The target was nucleoside 2-deoxyribosyltransferase.

Target sequence: MAVYLAGPDVFLPDPAGRAAALKSVCARHGLRGVSPLDALDGGDPAGWAALPEPLRIARRNEAHIAACAGLIANLTPFRGPSADVGTVFELGFMRALGRPVFGWSNAAQPFAARTLGFLGEAAAPDGQGGWRDGEGLLVEAFTLPAGGALADNLMVDGAVHASGGHLVVRDIRPASRWTDLAAFEHVVQLAAAALVL

Starting nanobody, numbered sequentially along its chain: EVQLVESGGRLVRTGGSLRLSCAASGSNVILDRSGWFRQAPGKEREVVALIFNIDSFTWHADFVKGRFTISRDNAKNTVYLQMNSLKPEDTAVYYCAAYSAEVISGYWGQGTQVTVSS

Structure prediction before any mutation:
């Protein structure tokens, strides 16, 4: 059973080595990991030959997603307080197909706190129990019952929840943030169980 | 609440064909994905085939590939498993299962027995 492996992992220094490591973890749990770096079965359609490379890559990624039974997203905050935008788009695409989506993150700080930390002194209380940034824009601060917190924007956490997926978050030190795969292996175990329901 | 009811299980000879049905009844909940599972005596339950409602994407386990076909009739709210070229190894209780993202809940049927004789 194939799962699409979404994430900023393609930007790592050895993206092919990372893809192989992720696929090895998937195989140990009875899943076939599909990387964005993989060729399509039968290659790209001939009609894509005129497309500029980034548009062709986007078409290929969507074709991979459409051929998978689920998606596992690396939601570790990337170049800011939120997950990689391309990863979030791909997660939303799989969610719209009615298939389960799963996420993992190596940053345990709740989304609201990460956003305030990113803004630093630019963030100020609004006098009504909320916060605004230096442009006067509201900072998202939703909470969950029982002291729970959102890992990212409510649309991301909400998509995982509604799809019947799982979101695994670990508190990994910054030096290991892009190399530690413990959260990924845990979410693969959960995905392998959930995809057969 | 949604109920899944399997039907069509019976005794057939090797090389025969059979169609299983899974009818969903109860509330008007949308079922996002459905599947067929089987459990033979002394074995763990295993997934046979899946179908996703929105785009009718299907997946089949390798051990049934080319022989079994999952399908859906939206008008009847029914999922089928067409089983061809049946083997004694296909003898099992077959279960229907489904998931709804609308209510964040999964459902299982009671099972239907398929027996393939030599």
């Amino acid at each position: 059973m194939a799962v699409y492996l979404a994430g900023p992992d393609v930007f790592l220094p050895d993206p092919a080595g990372r893809a192989a490591a992720l696929k090895s973890v998937c195989a140990r749990h009875g899943l076939r990991g599909v990387s964005p770096l993989d060729a399509l079965d039968g290659g790209d359609p001939a009609g894509w030959a005129a497309l500029p490379e980034p548009l062709r890559i986007a078409r290929r990624n969507e074709a991979h997603i459409a051929a998978c039974a689920g998606l596992i997203a690396n939601l570790t905050p990337f170049r800011g307080p939120s997950a990689d935008v391309g990863t979030v788009f791909e997660l939303g695409f799989m969610r719209a197909l009615g298939r389960p989506v799963f996420g993992w993150s190596n940053a345990a700080q709740p989304f609201a706190a990460r956003t305030l930390g990113f803004l630093g002194e630019a963030a100020a209380p609004d006098g009504q129990g909320g916060w605004r940034d230096g442009e006067g824009l509201l900072v998202e601060a939703f909470t969950l019952p029982a002291g729970g917190a959102l890992a990212d924007n409510l649309m991301v956490d909400g998509a995982v929840h509604a799809s019947g997926g799982h979101l695994v978050v670990r508190d990994i030190r910054p030096a290991s943030r892009w190399t530690d795969l413990a959260a990924f292996e845990h979410v693969v175990q959960l995905a392998a169980a959930a995809l057969v329901l | 609440e949604v109920q899944l009811v399997e039907s069509g299980g019976r005794l057939v000879r090797t090389g025969g064909s059979l169609r299983l049905s899974c009818a969903a009844s109860g509330s008007n909940v949308i079922l996002d994905r459905s599947g067929w599972f089987r459990q033979a005596p002394g074995k763990e339950r295993e997934v046979v085939a899946l179908i996703f409602n929105i785009d009718s994407f299907t997946w089949h386990a390798d051990f049934v590939k080319g022989r079994f076909t999952i399908s859906r009739d939206n008008a009847k709210n029914t999922v089928y498993l067409q089983m061809n070229s049946l083997k004694p190894e296909d003898t099992a209780v077959y279960y229907c299962a489904a998931y709804s993202a609308e209510v964040i809940s999964g459902y299982w049927g009671q099972g239907t027995q398929v027996t393939v004789s030599s």

Every structure and every verdict on binding here came from computation rather than experiment.

Once Tyr99→Arg was made in CDR3, the binder was predicted to hold the target more loosely than the starting design did. The tyrosine had hydrogen-bonded to the backbone of target Ala162 and Gly164 while lying against Ser163 and Gly164. The mutant could not be placed reliably, but a flexible, charged chain was probably a poor substitute for a flat ring at this helix end.

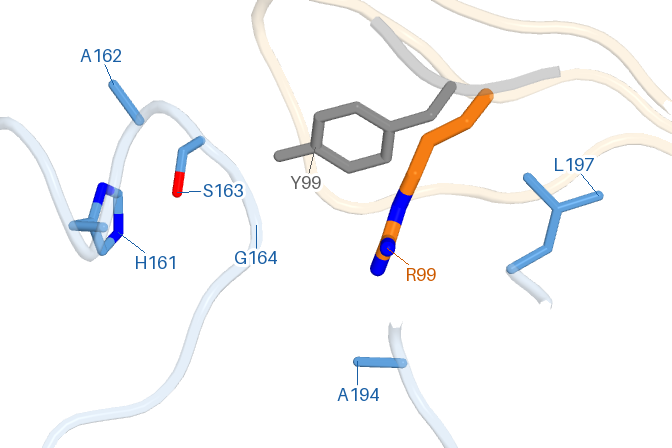
Tyr99→Arg near target His161 to Gly164, with the old side chain in gray, the new one in orange and target residues in blue. Only one of the repeated predictions is pictured each time, with dashes for its possible hydrogen bonds; the discussion ignores those that don't recur across predictions.

When Tyr99→Asn was introduced instead, the modelled complex was weaker than the starting one. Its geometry was again uncertain. Asparagine can form hydrogen bonds, but it may have lacked the reach and surface that tyrosine brought to target Ala162, Ser163 and Gly164.

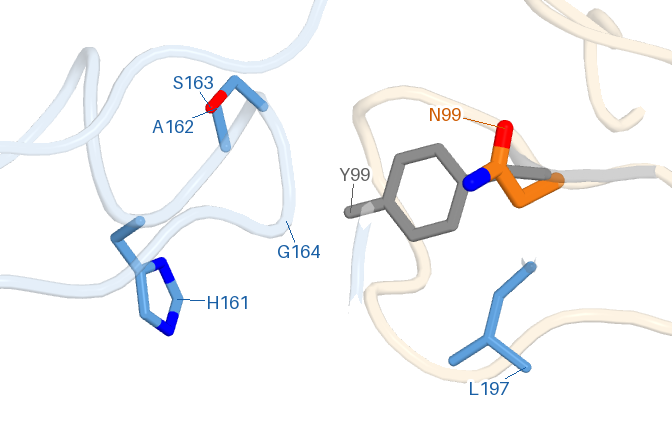
Tyr99→Asn, laid onto the earlier design's pose, near target His161 to Gly164 and Leu197.

Gly106→Thr, also in CDR3, was expected to strengthen the complex, and this mutant became the best design so far. Glycine had made no lasting contact, whereas threonine grazed Leu197, the target's terminal residue. Binder Leu50 also came to rest against Leu197, so the benefit may have come from better seating of the target's tail.

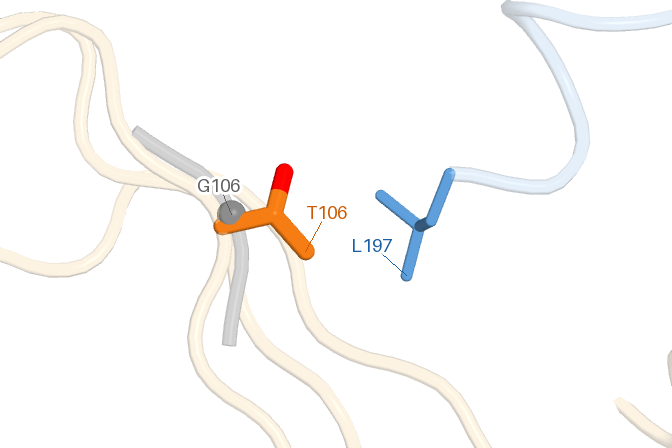
Gly106→Thr beside target Leu197.

With Asp55→Trp in CDR2, predicted binding went down sharply. The aspartate had formed a salt bridge with target Arg99, and no dependable arrangement emerged for the mutant. A bulky, neutral indole cannot supply that charge pairing, which was a likely reason for the loss.

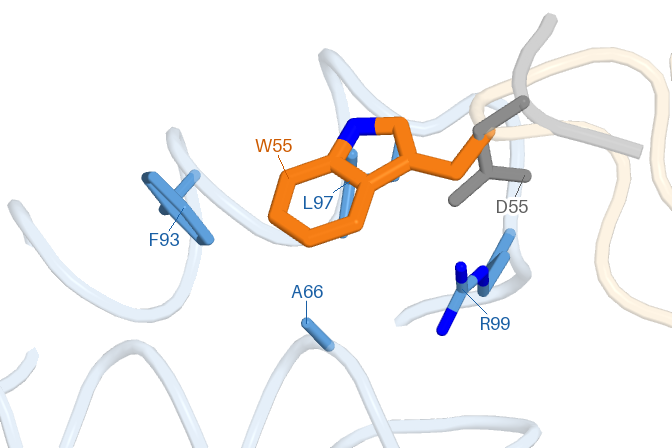
Asp55→Trp, laid onto the earlier design's pose, with target Ala66, Phe93, Leu97 and Arg99.

Modelling suggested that, upon Arg33→Phe in CDR1, the binder lost much of its affinity. Arginine had leaned on target Pro100 and Leu197 and hydrogen-bonded to the backbone of Ser163. The mutant's contacts were unresolved, but phenylalanine could offer only nonpolar surface where a hydrogen-bond donor seemed to matter too.

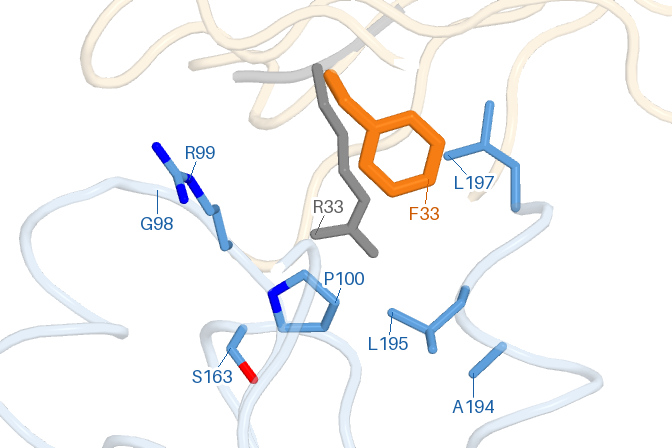
Arg33→Phe, laid onto the earlier design's pose, near target Pro100, Ser163 and Leu197.

The CDR3 mutant Ile104→Val was computed to perform about on par with the best design so far, and was not kept. Isoleucine had covered target His161 and Ala162, while valine, one carbon smaller, reached only His161. The contact with Ala162 apparently contributed little.

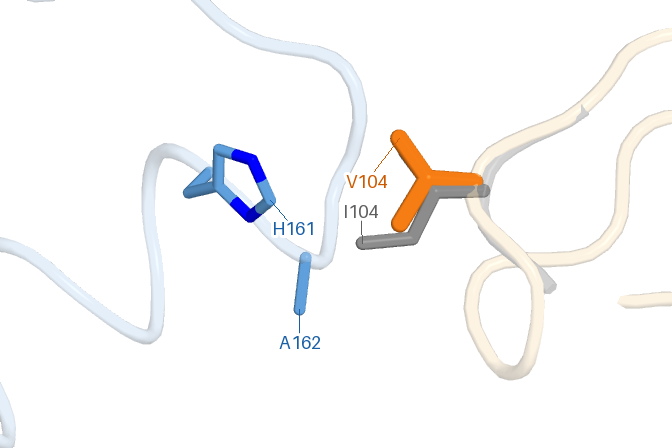
Ile104→Val beside target His161 and Ala162.

Once Phe57→Met was made in CDR2, the binder was predicted to bind far more tightly, and the mutation was carried forward with Thr106. Phenylalanine had spread across target Ala67, Cys68, Ala69 and Arg99; methionine retained only Arg99. In CDR1, however, binder Asp32 now met target Gly98, and binder Arg33 hydrogen-bonded to that glycine's backbone. Exchanging a rigid ring for a flexible chain may have let the neighbouring loop settle closer.

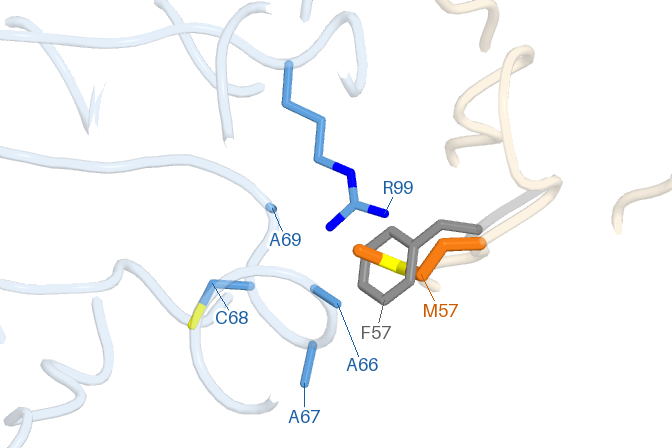
Phe57→Met with target Ala66 to Ala69 and Arg99.

When Arg33→Gly was introduced, the modelled complex was much weaker than that of the best design so far. Arginine had by then linked the backbones of target Gly98 and Ser163 while resting on Pro100 and Leu197. Glycine left no side chain for either role, and the binder's placement became uncertain. Together with the phenylalanine mutant, this suggested a need for both length and a polar tip.

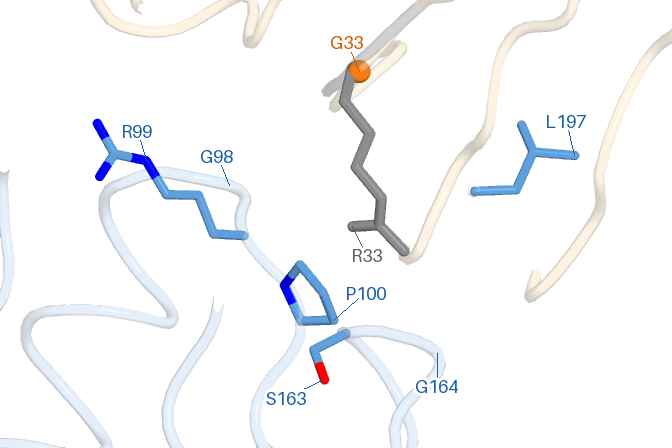
Arg33→Gly, laid onto the earlier design's pose, near target Gly98, Pro100, Ser163 and Leu197.

Phe52→Tyr + Ala97→Trp was expected to weaken the complex greatly. Phe52 in CDR2 had lain against target Ala69 and Arg99, and Ala97 at the base of CDR3 had just brushed target Leu197. The mutant gave no trustworthy structure, and this result alone could not separate the effect of the added hydroxyl from that of the indole.

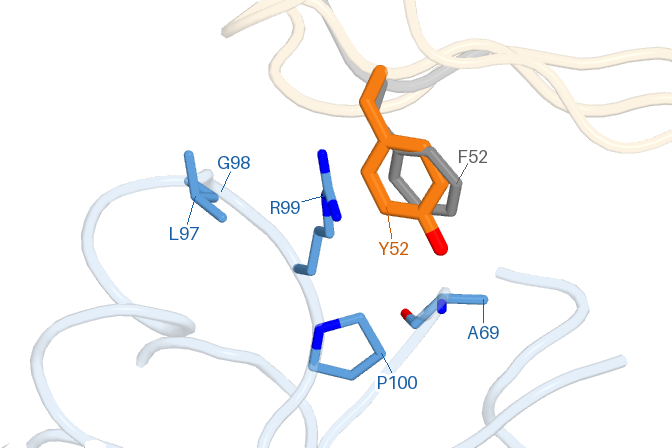
Phe52→Tyr in the double mutant, laid onto the earlier design's pose, with target Ala69 and Leu97 to Pro100.

With Met57→Ser, predicted binding went down, so methionine stayed. Serine replaced the packing against target Arg99 with a hydrogen bond to the same residue. Such a bond must compete with water, and it was probably worth less than methionine's nonpolar contact.

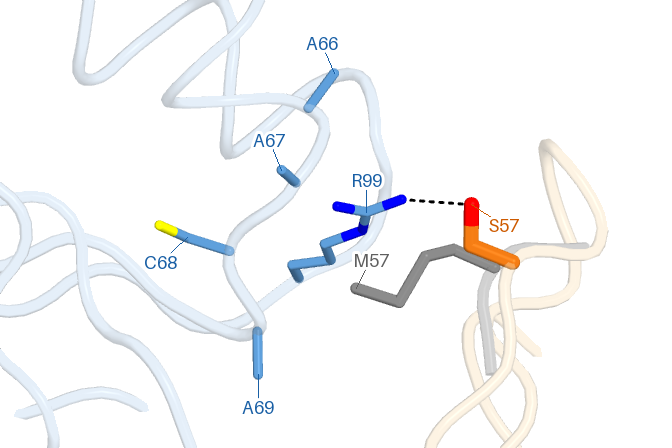
Met57→Ser with target Ala66 to Ala69 and Arg99.

Modelling suggested that Trp59→Phe in CDR2 cost the binder a great deal of affinity. Tryptophan had rested on target Met1. Phenylalanine kept that contact and added target Ala67, Cys68 and Ala69, while binder Val47 also reached Met1. Yet binder Asp32 and Arg33 both lost their hold on target Gly98. This roughly reversed the exchange seen with Phe57→Met, suggesting that engaging Gly98 mattered more than covering the patch around Cys68.

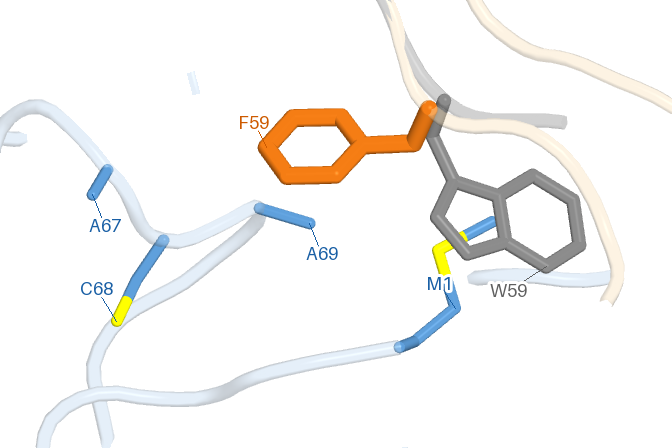
Trp59→Phe with target Met1, Ala67, Cys68 and Ala69.

The CDR2 mutant Leu50→Tyr was computed to perform far worse than the best design so far. Leucine had made a hydrophobic contact with target Met1. Tyrosine's contacts could not be established, though its larger, polar-tipped ring may have crowded the site.

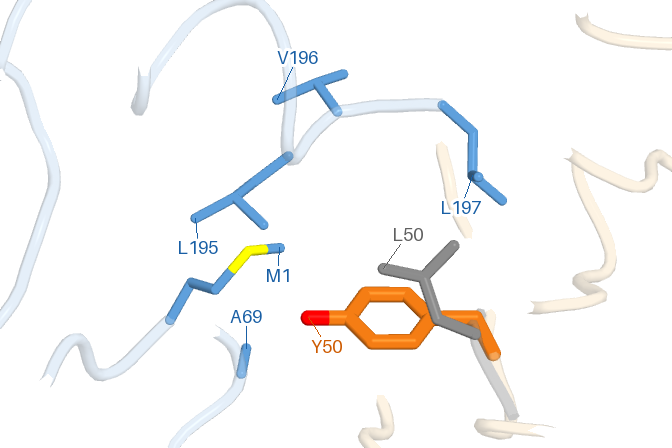
Leu50→Tyr with target Met1, Ala69 and Leu195 to Leu197.

Once Tyr99→Thr was made, the binder was predicted to bind far more loosely. No clear binding mode emerged, and the short, branched threonine presumably could not span the distance to target Ala162 and Gly164. Like arginine and asparagine, it lacked tyrosine's combination of a packing ring and a distant hydroxyl.

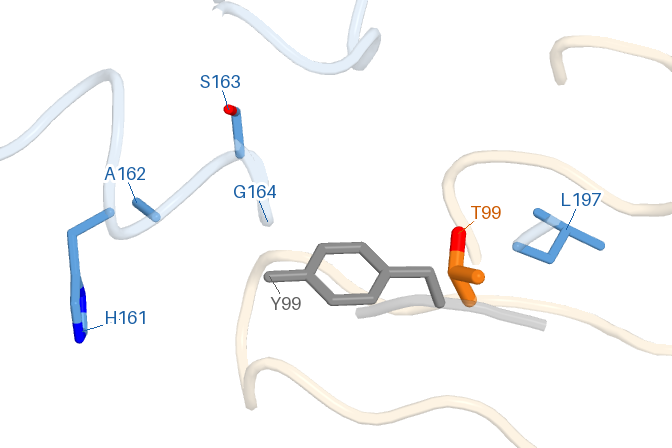
Tyr99→Thr near target His161 to Gly164 and Leu197.

When Ala97→Trp was introduced alone, the modelled complex was much weaker. Alanine's light touch on target Leu197 gave way to no persistent contact, and binder Arg33 and framework Phe37 both lost Leu197 as well. The indole seemed to displace the target's tail. This mutation could therefore have accounted for the earlier double mutant's result, leaving the effect of Phe52→Tyr unknown.

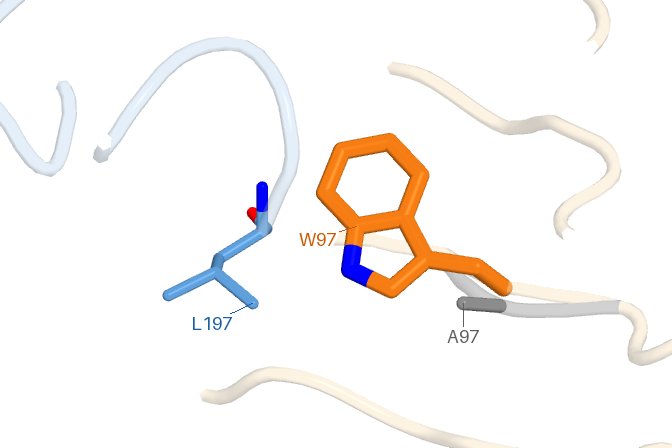
Ala97→Trp beside target Leu197.

The neighbouring mutation Ala98→Ile was expected to weaken the complex severely. Alanine had skimmed target Leu197, whereas isoleucine made no stable contact. So small a change in contacts did not explain the size of the loss.

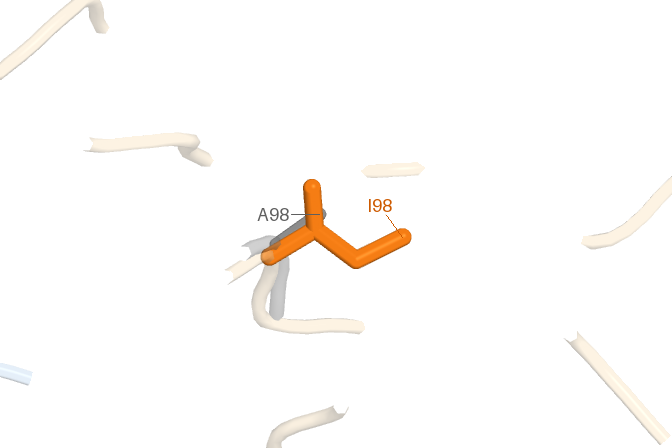
Ala98→Ile, with no target residue close enough to be drawn.

With Ala97→Trp + Ala98→Met, predicted binding fell steeply. Both alanines had sat at the edge of target Leu197, and the enlarged pair yielded no reliable complex. Since Trp97 was damaging by itself, nothing separate could be concluded about Met98.

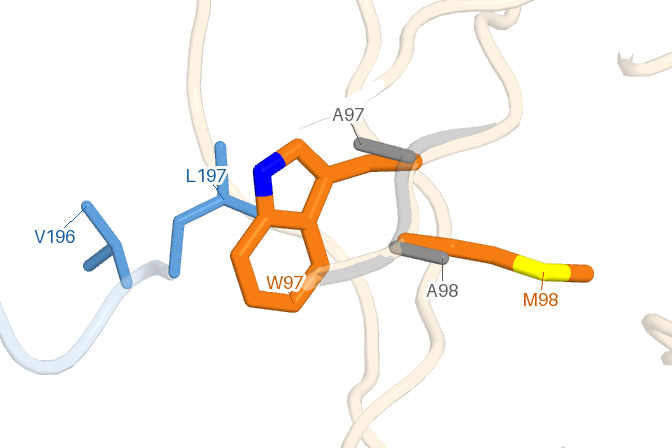
Ala97→Trp + Ala98→Met, laid onto the earlier design's pose, with target Val196 and Leu197.

Modelling suggested that, upon Ile54→Val + Ala101→Ser, the binder gained affinity, and both mutations were kept. In CDR2, valine preserved isoleucine's contact with target Leu97. In CDR3, alanine had only grazed target Arg95 and Ala162, whereas serine hydrogen-bonded to the former and pressed against the latter. Binder Asp32 also gained a salt bridge with Arg95. These polar links offered a plausible explanation, although neither mutation was tested alone.

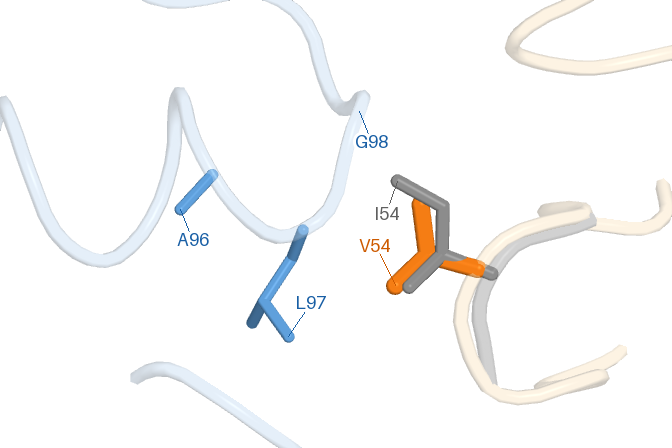
Ile54→Val in the double mutant, with target Ala96, Leu97 and Gly98.

The best design overall carried Ile54→Val + Phe57→Met + Ala101→Ser + Gly106→Thr. It was predicted to bind far better than the starting nanobody, and its interface was modelled with confidence.

Final sequence: EVQLVESGGRLVRTGGSLRLSCAASGSNVILDRSGWFRQAPGKEREVVALIFNVDSMTWHADFVKGRFTISRDNAKNTVYLQMNSLKPEDTAVYYCAAYSSEVISTYWGQGTQVTVSS

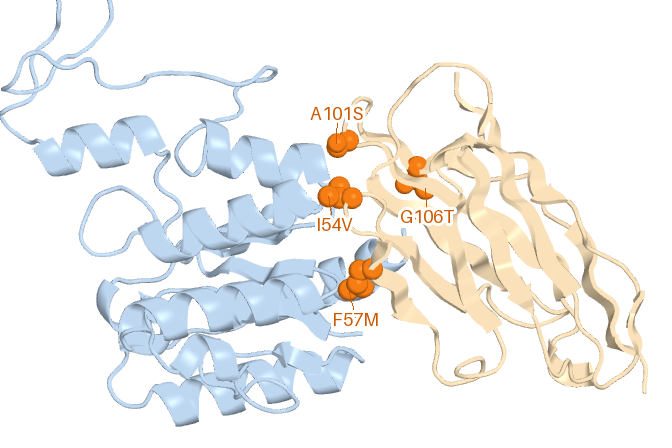
The whole final complex, with the target in pale blue, the binder in pale orange and side chains that differ from the start as orange spheres.

The predictions favored a binder that met the target's exposed backbone with long hydrogen-bonding side chains: Arg33 for target Gly98 and Ser163, and Tyr99 for target Ala162 and Gly164. They also favored polar partners for the target's arginines, with binder Asp55 facing Arg99, and binder Asp32 and Ser101 facing Arg95. Hydrophobic contacts surrounded these links. Binder Phe37, Val47 and Leu50 held the target's Val196–Leu197 tail, with threonine preferred to glycine at nearby position 106, and binder Leu50 and Trp59 covered target Met1. Binder Phe52 and a flexible, nonpolar Met57 lay against target Arg99, while either isoleucine or valine appeared acceptable at binder positions 54 and 104.

The predictions disfavored the tested replacements of binder Arg33, Asp55, Trp59 and Tyr99, along with added bulk at positions 50, 97 and 98. Broader contact with target Ala67 to Ala69 also appeared best avoided when it came at the expense of the hold on target Gly98.